# Side-chain changes in a minibinder against a Helicobacter periplasmic protein

The binder covered a helical surface on a periplasmic protein from Helicobacter. There, small and nonpolar residues formed a patch bordered by arginines and a lysine, with a glutamate and leucines farther along.

Target sequence: MRIYTLLGSLALLSLTLLQATDSQAIKPPRHAMDYYAFSQTLSGNPKQDMPRIAGIIARNLSACYVRAHTLAGNTTAMERVKYGCELEAYNMANIPIHRHYAMRGELLEYDEIQARKERFFTQYKSRIYESAKELAELELGL

Starting binder, 65 residues: MGYLDKLSEKDRKEIIRKFNKIKDKVLKTGDREPLDDLTDYLTFDNPKMSHKMAYKSVEELFAQA

All structures and shifts in binding described here were computed, and none was checked by experiment.

In the starting model, the binder's second helix laid Phe44 across the patch around target Pro51 and turned aspartates toward target Arg52 and Arg59. Its third helix met target Glu134, Leu135 and Leu138. Each candidate was compared with its parent, the best design up to that point.

## F44I and D45H

Both changes fell in helix 2, where binder Phe44 had touched target Pro51, Ala54, Gly55, Ala58, Tyr124, Arg127 and Ile128, and binder Asp45 had touched Pro51. Predicted affinity was far lower, and the parent stayed. The candidate could not be placed reliably on the target. A shorter, branched isoleucine may have covered the patch poorly, though the histidine could also have contributed.

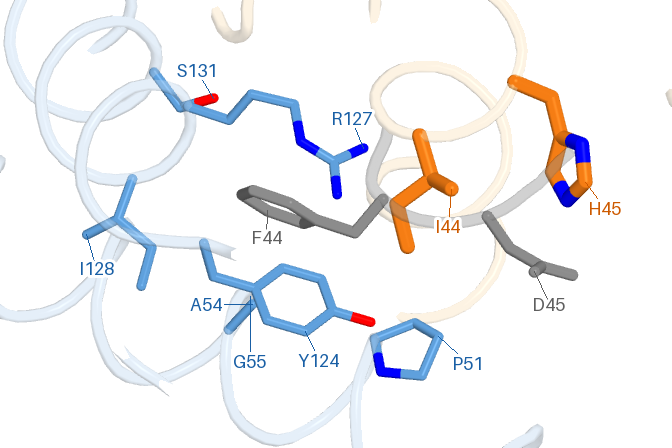
F44I and D45H overlaid on the parent's pose near target Pro51 and Tyr124, with old side chains gray, new ones orange and target residues blue. These views use one predicted model apiece and draw its polar contacts as dashes; the text goes by what most predictions agree on, which may be fewer bonds.

## F44N and K56R

Asparagine replaced the binder's Phe44 ring, and arginine replaced Lys56, which had rested against target Leu138 from helix 3. By the model, this candidate was much less likely to bind, and it was dropped. No dependable arrangement emerged. Lysine to arginine preserves charge, so the lost ring was the likelier cause.

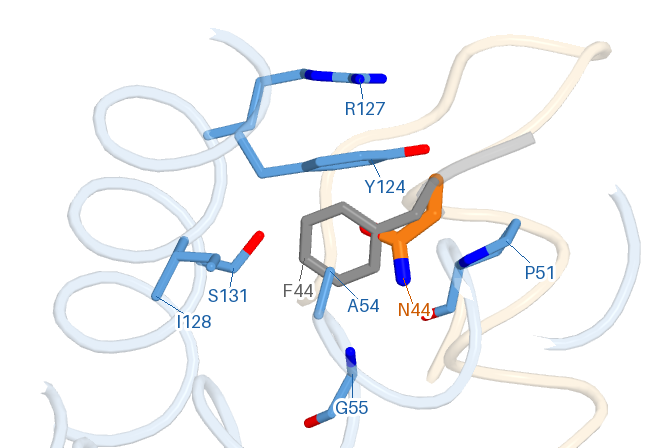
F44N overlaid on the parent's pose near target Pro51, Tyr124 and Ile128.

## F44E

Glutamate alone replaced binder Phe44 over the patch. The predicted effect was strongly negative, and the parent was retained. The binding geometry became uncertain, showing that one change here could unsettle the whole model. Burying a carboxylate against nonpolar groups probably cost too much hydration.

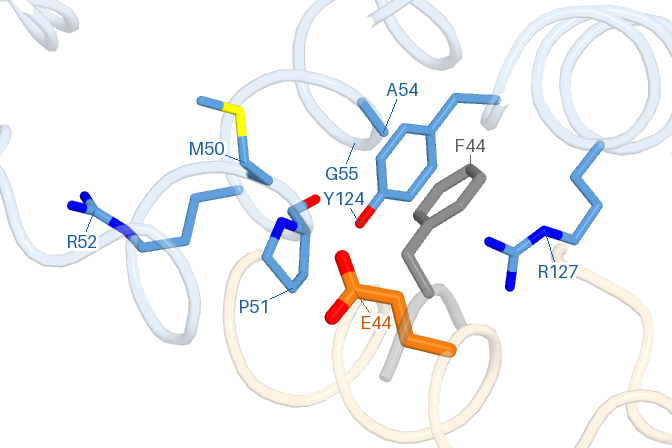
F44E overlaid on the parent's pose near target Pro51, Ala54 and Tyr124.

## H51Y

In helix 3, binder His51 had touched target Ser131 and Leu135 and made a backbone hydrogen bond to Glu134. With tyrosine, predicted affinity was higher, and this candidate became the parent. Tyr51 kept those contacts, while binder Asp45 newly reached target Lys47. The larger ring may have filled the space beside the leucine more fully.

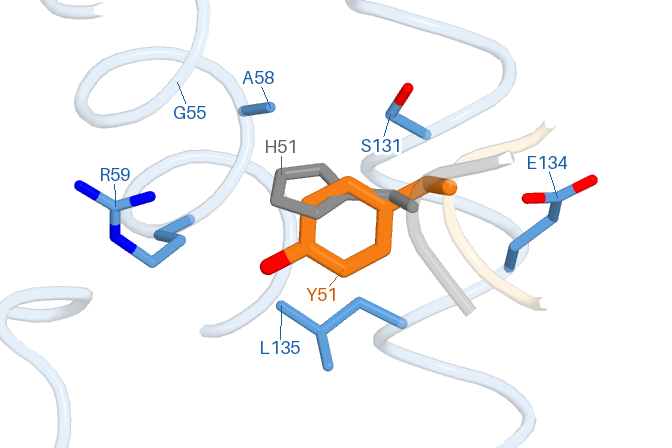
H51Y near target Arg59, Ser131, Glu134 and Leu135.

## T43W and F44Y

These changes enlarged neighbors in helix 2: Thr43, which had a backbone hydrogen bond to target Arg127, and Phe44 on the patch. The pair was expected to hurt greatly and was discarded. The model gave no trustworthy placement. Tyrosine's hydroxyl or tryptophan's bulk might have crowded the interface, but their effects were not separated.

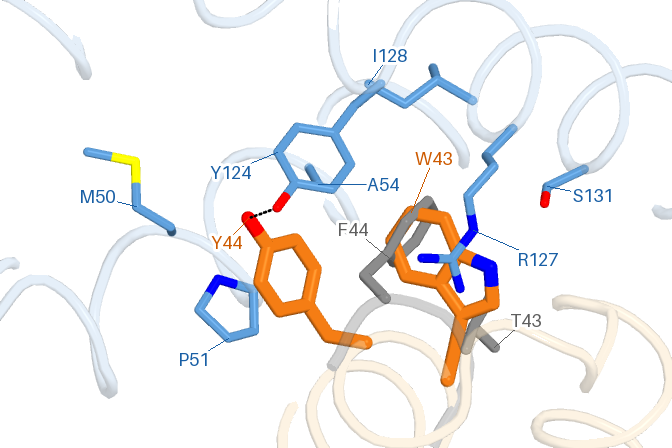
F44Y and T43W near target Pro51, Tyr124 and Arg127.

## Y55K and K56M

Binder Tyr55 and Lys56, in helix 3, had both leaned on target Leu138. The changes were expected to enhance affinity, and both were carried forward. Lys55 now lay against target Leu135, and Met56 against Leu138. Methionine and the hydrocarbon stem of lysine plausibly suited these leucines, although neither change could be credited alone.

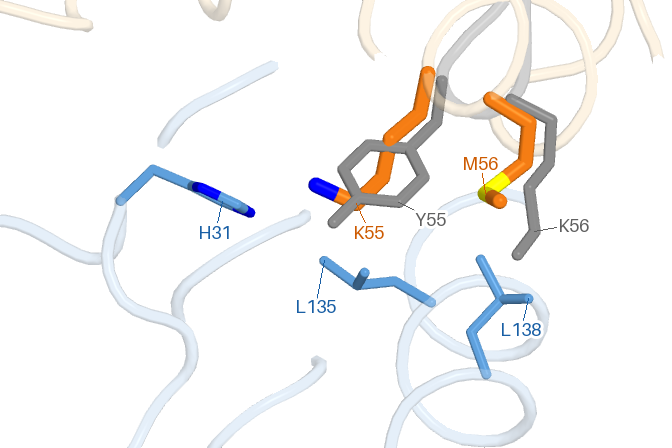
Y55K and K56M near target His31, Leu135 and Leu138.

## S50T

Binder Ser50, in the loop before helix 3, had only grazed target Arg127 and Glu134. Threonine gave lower predicted affinity, so serine stayed. Thr50 retained just a faint contact with Glu134. Its branched side chain may have suited the loop less well, but such light contacts explained little.

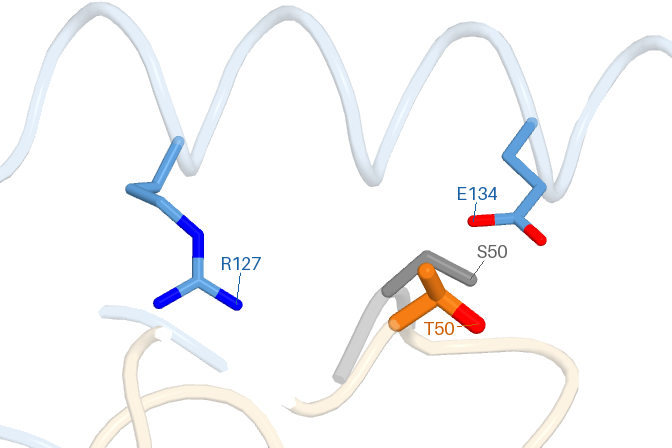
S50T near target Arg127 and Glu134.

## E33Y and D40I

In helix 2, binder Glu33 had formed a salt bridge with target Arg52. Binder Asp40 had paired with target Arg59 while touching Arg52 and Gly55. Replacing both was expected to reduce affinity sharply, and the parent stood. The new contacts could not be determined. Removing negative charges opposite the arginines was a reasonable explanation.

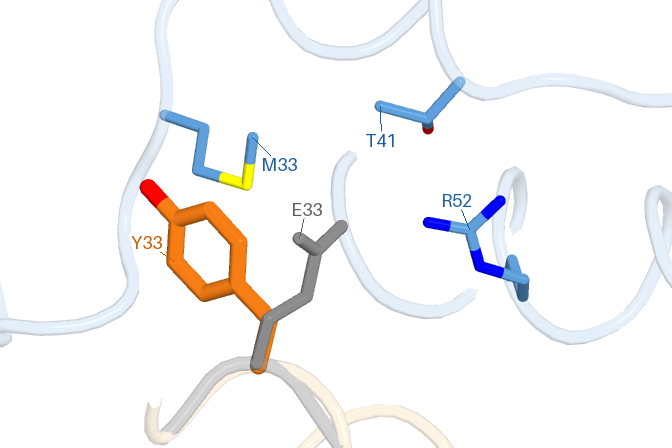
E33Y overlaid on the parent's pose near target Met33, Thr41 and Arg52.

## I15V and D36E

Binder Ile15, in helix 1, had no lasting contact with the target, whereas Asp36, in helix 2, had touched target Arg59. The predicted effect was positive, making this candidate the parent. Glu36 formed a salt bridge with Arg59, Val15 still lacked a consistent contact, and the binder shifted on the target. Glutamate's extra reach probably allowed the pairing, though an indirect effect of valine remained possible.

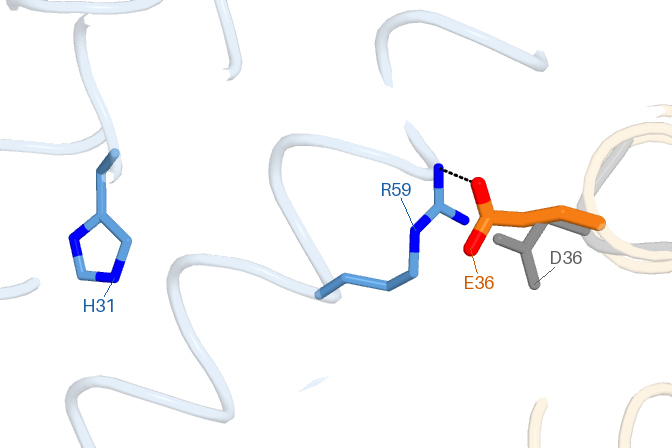
D36E near target His31 and Arg59.

## S50T on the Glu36 parent

In the shifted parent, binder Ser50 still brushed target Arg127 and Glu134. Threonine was again expected to hurt and was not kept. It lightly touched those residues and target Glu130, while binder Lys48 lost its backbone hydrogen bond to Arg127. That loss had not appeared with the earlier S50T, so it could not explain both results, although it fitted the idea of a strained loop.

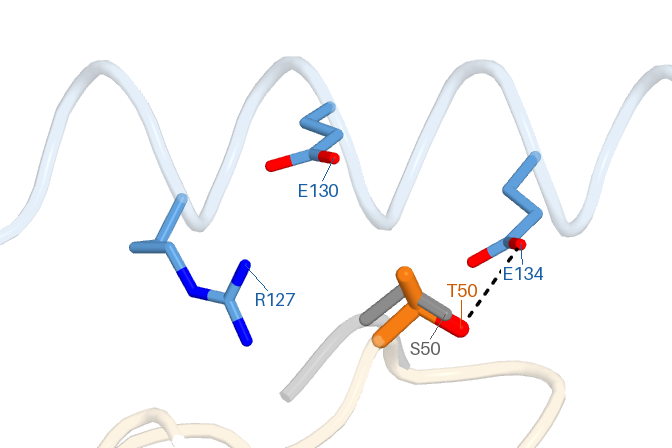
S50T near target Arg127, Glu130 and Glu134.

## F44D and D45N

Binder Phe44 had covered the patch, and its neighbor Asp45 had touched target Pro51 and formed a salt bridge with target Lys47. The model rated this candidate far less likely to bind, and it was set aside. Its position on the target was unresolved. The changes presumably put charge on a nonpolar surface while removing it from beside the lysine.

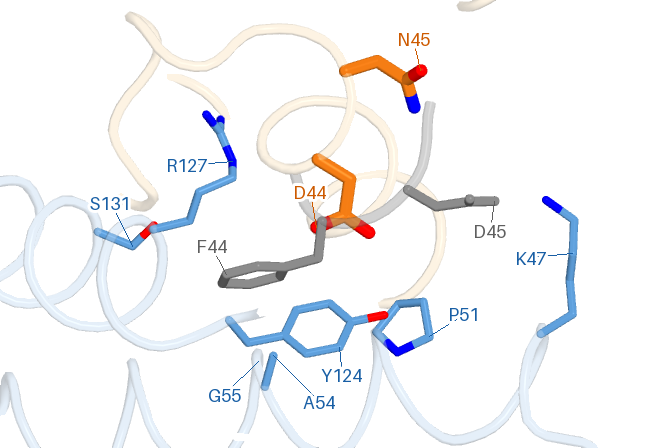
F44D and D45N overlaid on the parent's pose near target Lys47, Pro51 and Tyr124.

## Y41Q and F44W

Binder Tyr41, in helix 2, had hydrogen-bonded to the backbone of target Gln48 and rested against Gln48, Pro51 and Arg52. It became glutamine, while Phe44 on the patch became tryptophan. Predicted affinity was much lower, leaving the parent in place. No reliable complex was obtained. Tryptophan may have been too large, or losing the tyrosine may have been enough.

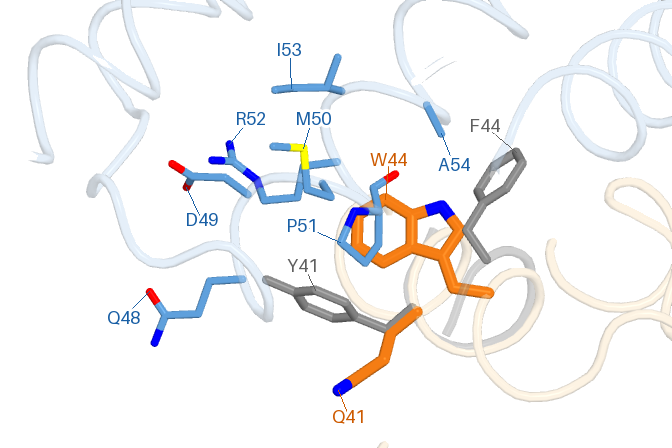
F44W and Y41Q overlaid on the parent's pose near target Gln48, Pro51 and Arg52.

## S50T and K55Y

Threonine replaced binder Ser50, which had skimmed target Arg127 and Glu134, and tyrosine returned in place of Lys55, which had contacted target Leu135. The predicted effect was negative, and neither was kept. Thr50 retained the light contacts, but Tyr55 only grazed target Leu138, and binder Thr43 and Lys48 lost their backbone hydrogen bonds to Arg127. Since S50T alone was expected to hurt, the tyrosine's share was unclear.

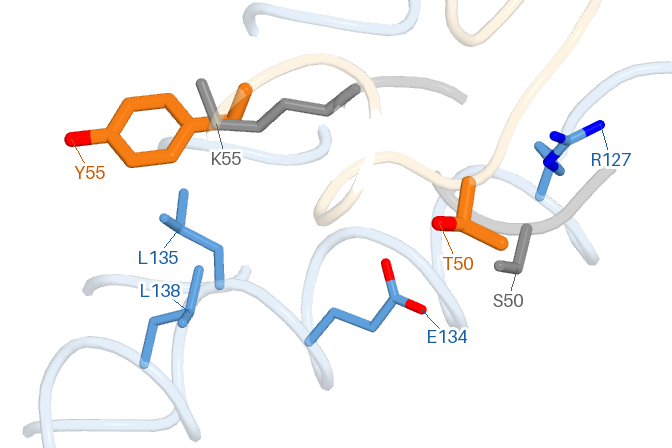
K55Y and S50T near target Arg127, Glu134, Leu135 and Leu138.

## Y41Q and F44A

The rings of binder Tyr41 and Phe44 had both met target Pro51. Exchanging them for glutamine and alanine was expected to reduce affinity greatly, so the parent remained. The model could not settle on a placement. Alanine's methyl group probably left much of the patch uncovered.

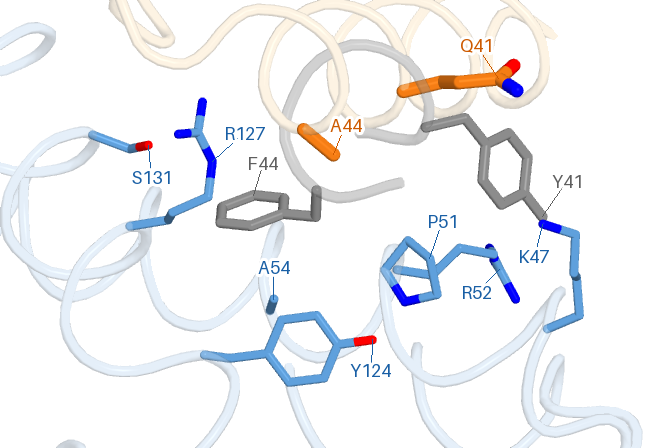
F44A and Y41Q overlaid on the parent's pose near target Pro51, Arg52 and Tyr124.

## Y41T and M49S

Binder Tyr41 had lain along target Gln48, Pro51 and Arg52, and Met49 in the binder's loop had made a backbone hydrogen bond to target Arg127. This candidate had far lower predicted affinity and was dropped. Its geometry was uncertain even with Phe44 intact. That suggested a role for Tyr41, although serine might instead have disturbed the loop.

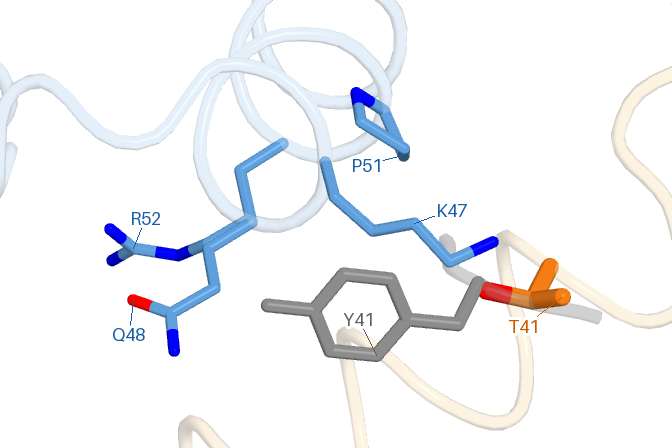
Y41T overlaid on the parent's pose near target Gln48, Pro51 and Arg52.

## F44D and Y51H

Aspartate replaced binder Phe44 on the patch, and histidine replaced Tyr51, which by now hydrogen-bonded to target Arg59 besides contacting Ser131, Glu134 and Leu135. The pair was expected to hurt severely and was not adopted. No credible binding mode resulted. Charge on the patch likely compounded the reversal of H51Y.

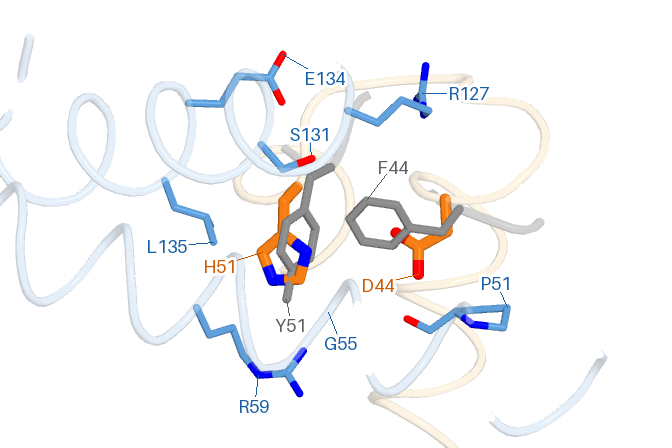
F44D and Y51H overlaid on the parent's pose near target Pro51, Arg59 and Leu135.

## I15V, D36E, H51Y, Y55K and K56M together

The best design overall carried these changes. Its predicted affinity was far higher than that of the start, and its interface was modelled with confidence.

Final binder: MGYLDKLSEKDRKEVIRKFNKIKDKVLKTGDREPLEDLTDYLTFDNPKMSYKMAKMSVEELFAQA

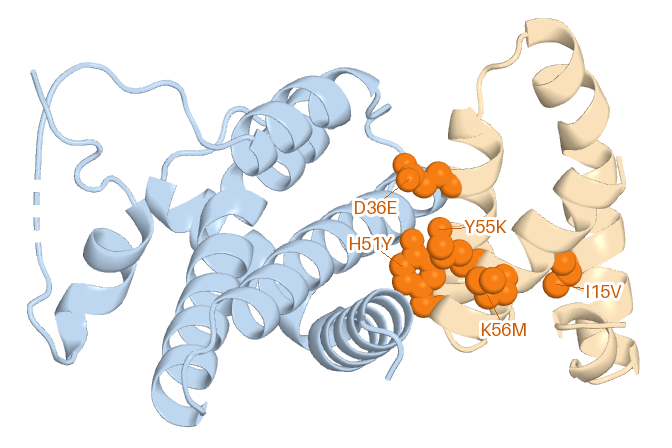
The whole final complex, with the target pale blue, the binder pale orange and side chains differing from the start as orange spheres.

## What the predictions favored for this target

The predictions favored phenylalanine at binder position 44, over target Pro51, Ala54, Gly55, Tyr124 and Ile128, with tyrosine nearby at binder position 41. Every candidate altering either fared far worse, although only F44E was tested alone.

Around that core, the preferred binder had acidic residues at 33 and 37 facing target Arg52, at 36 and 40 facing Arg59, and at 45 facing Lys47. In helix 3, the models favored tyrosine at 51 and, as a pair, lysine at 55 and methionine at 56 near the target's leucines. Backbone hydrogen bonds tied binder Thr43, Lys48 and Met49 to target Arg127, and binder Tyr51 and Lys52 to target Glu134.

The predictions argued against putting charge on the nonpolar patch, replacing the rings at binder positions 41 and 44, removing the acids at 33 and 40 together, or placing threonine at loop position 50.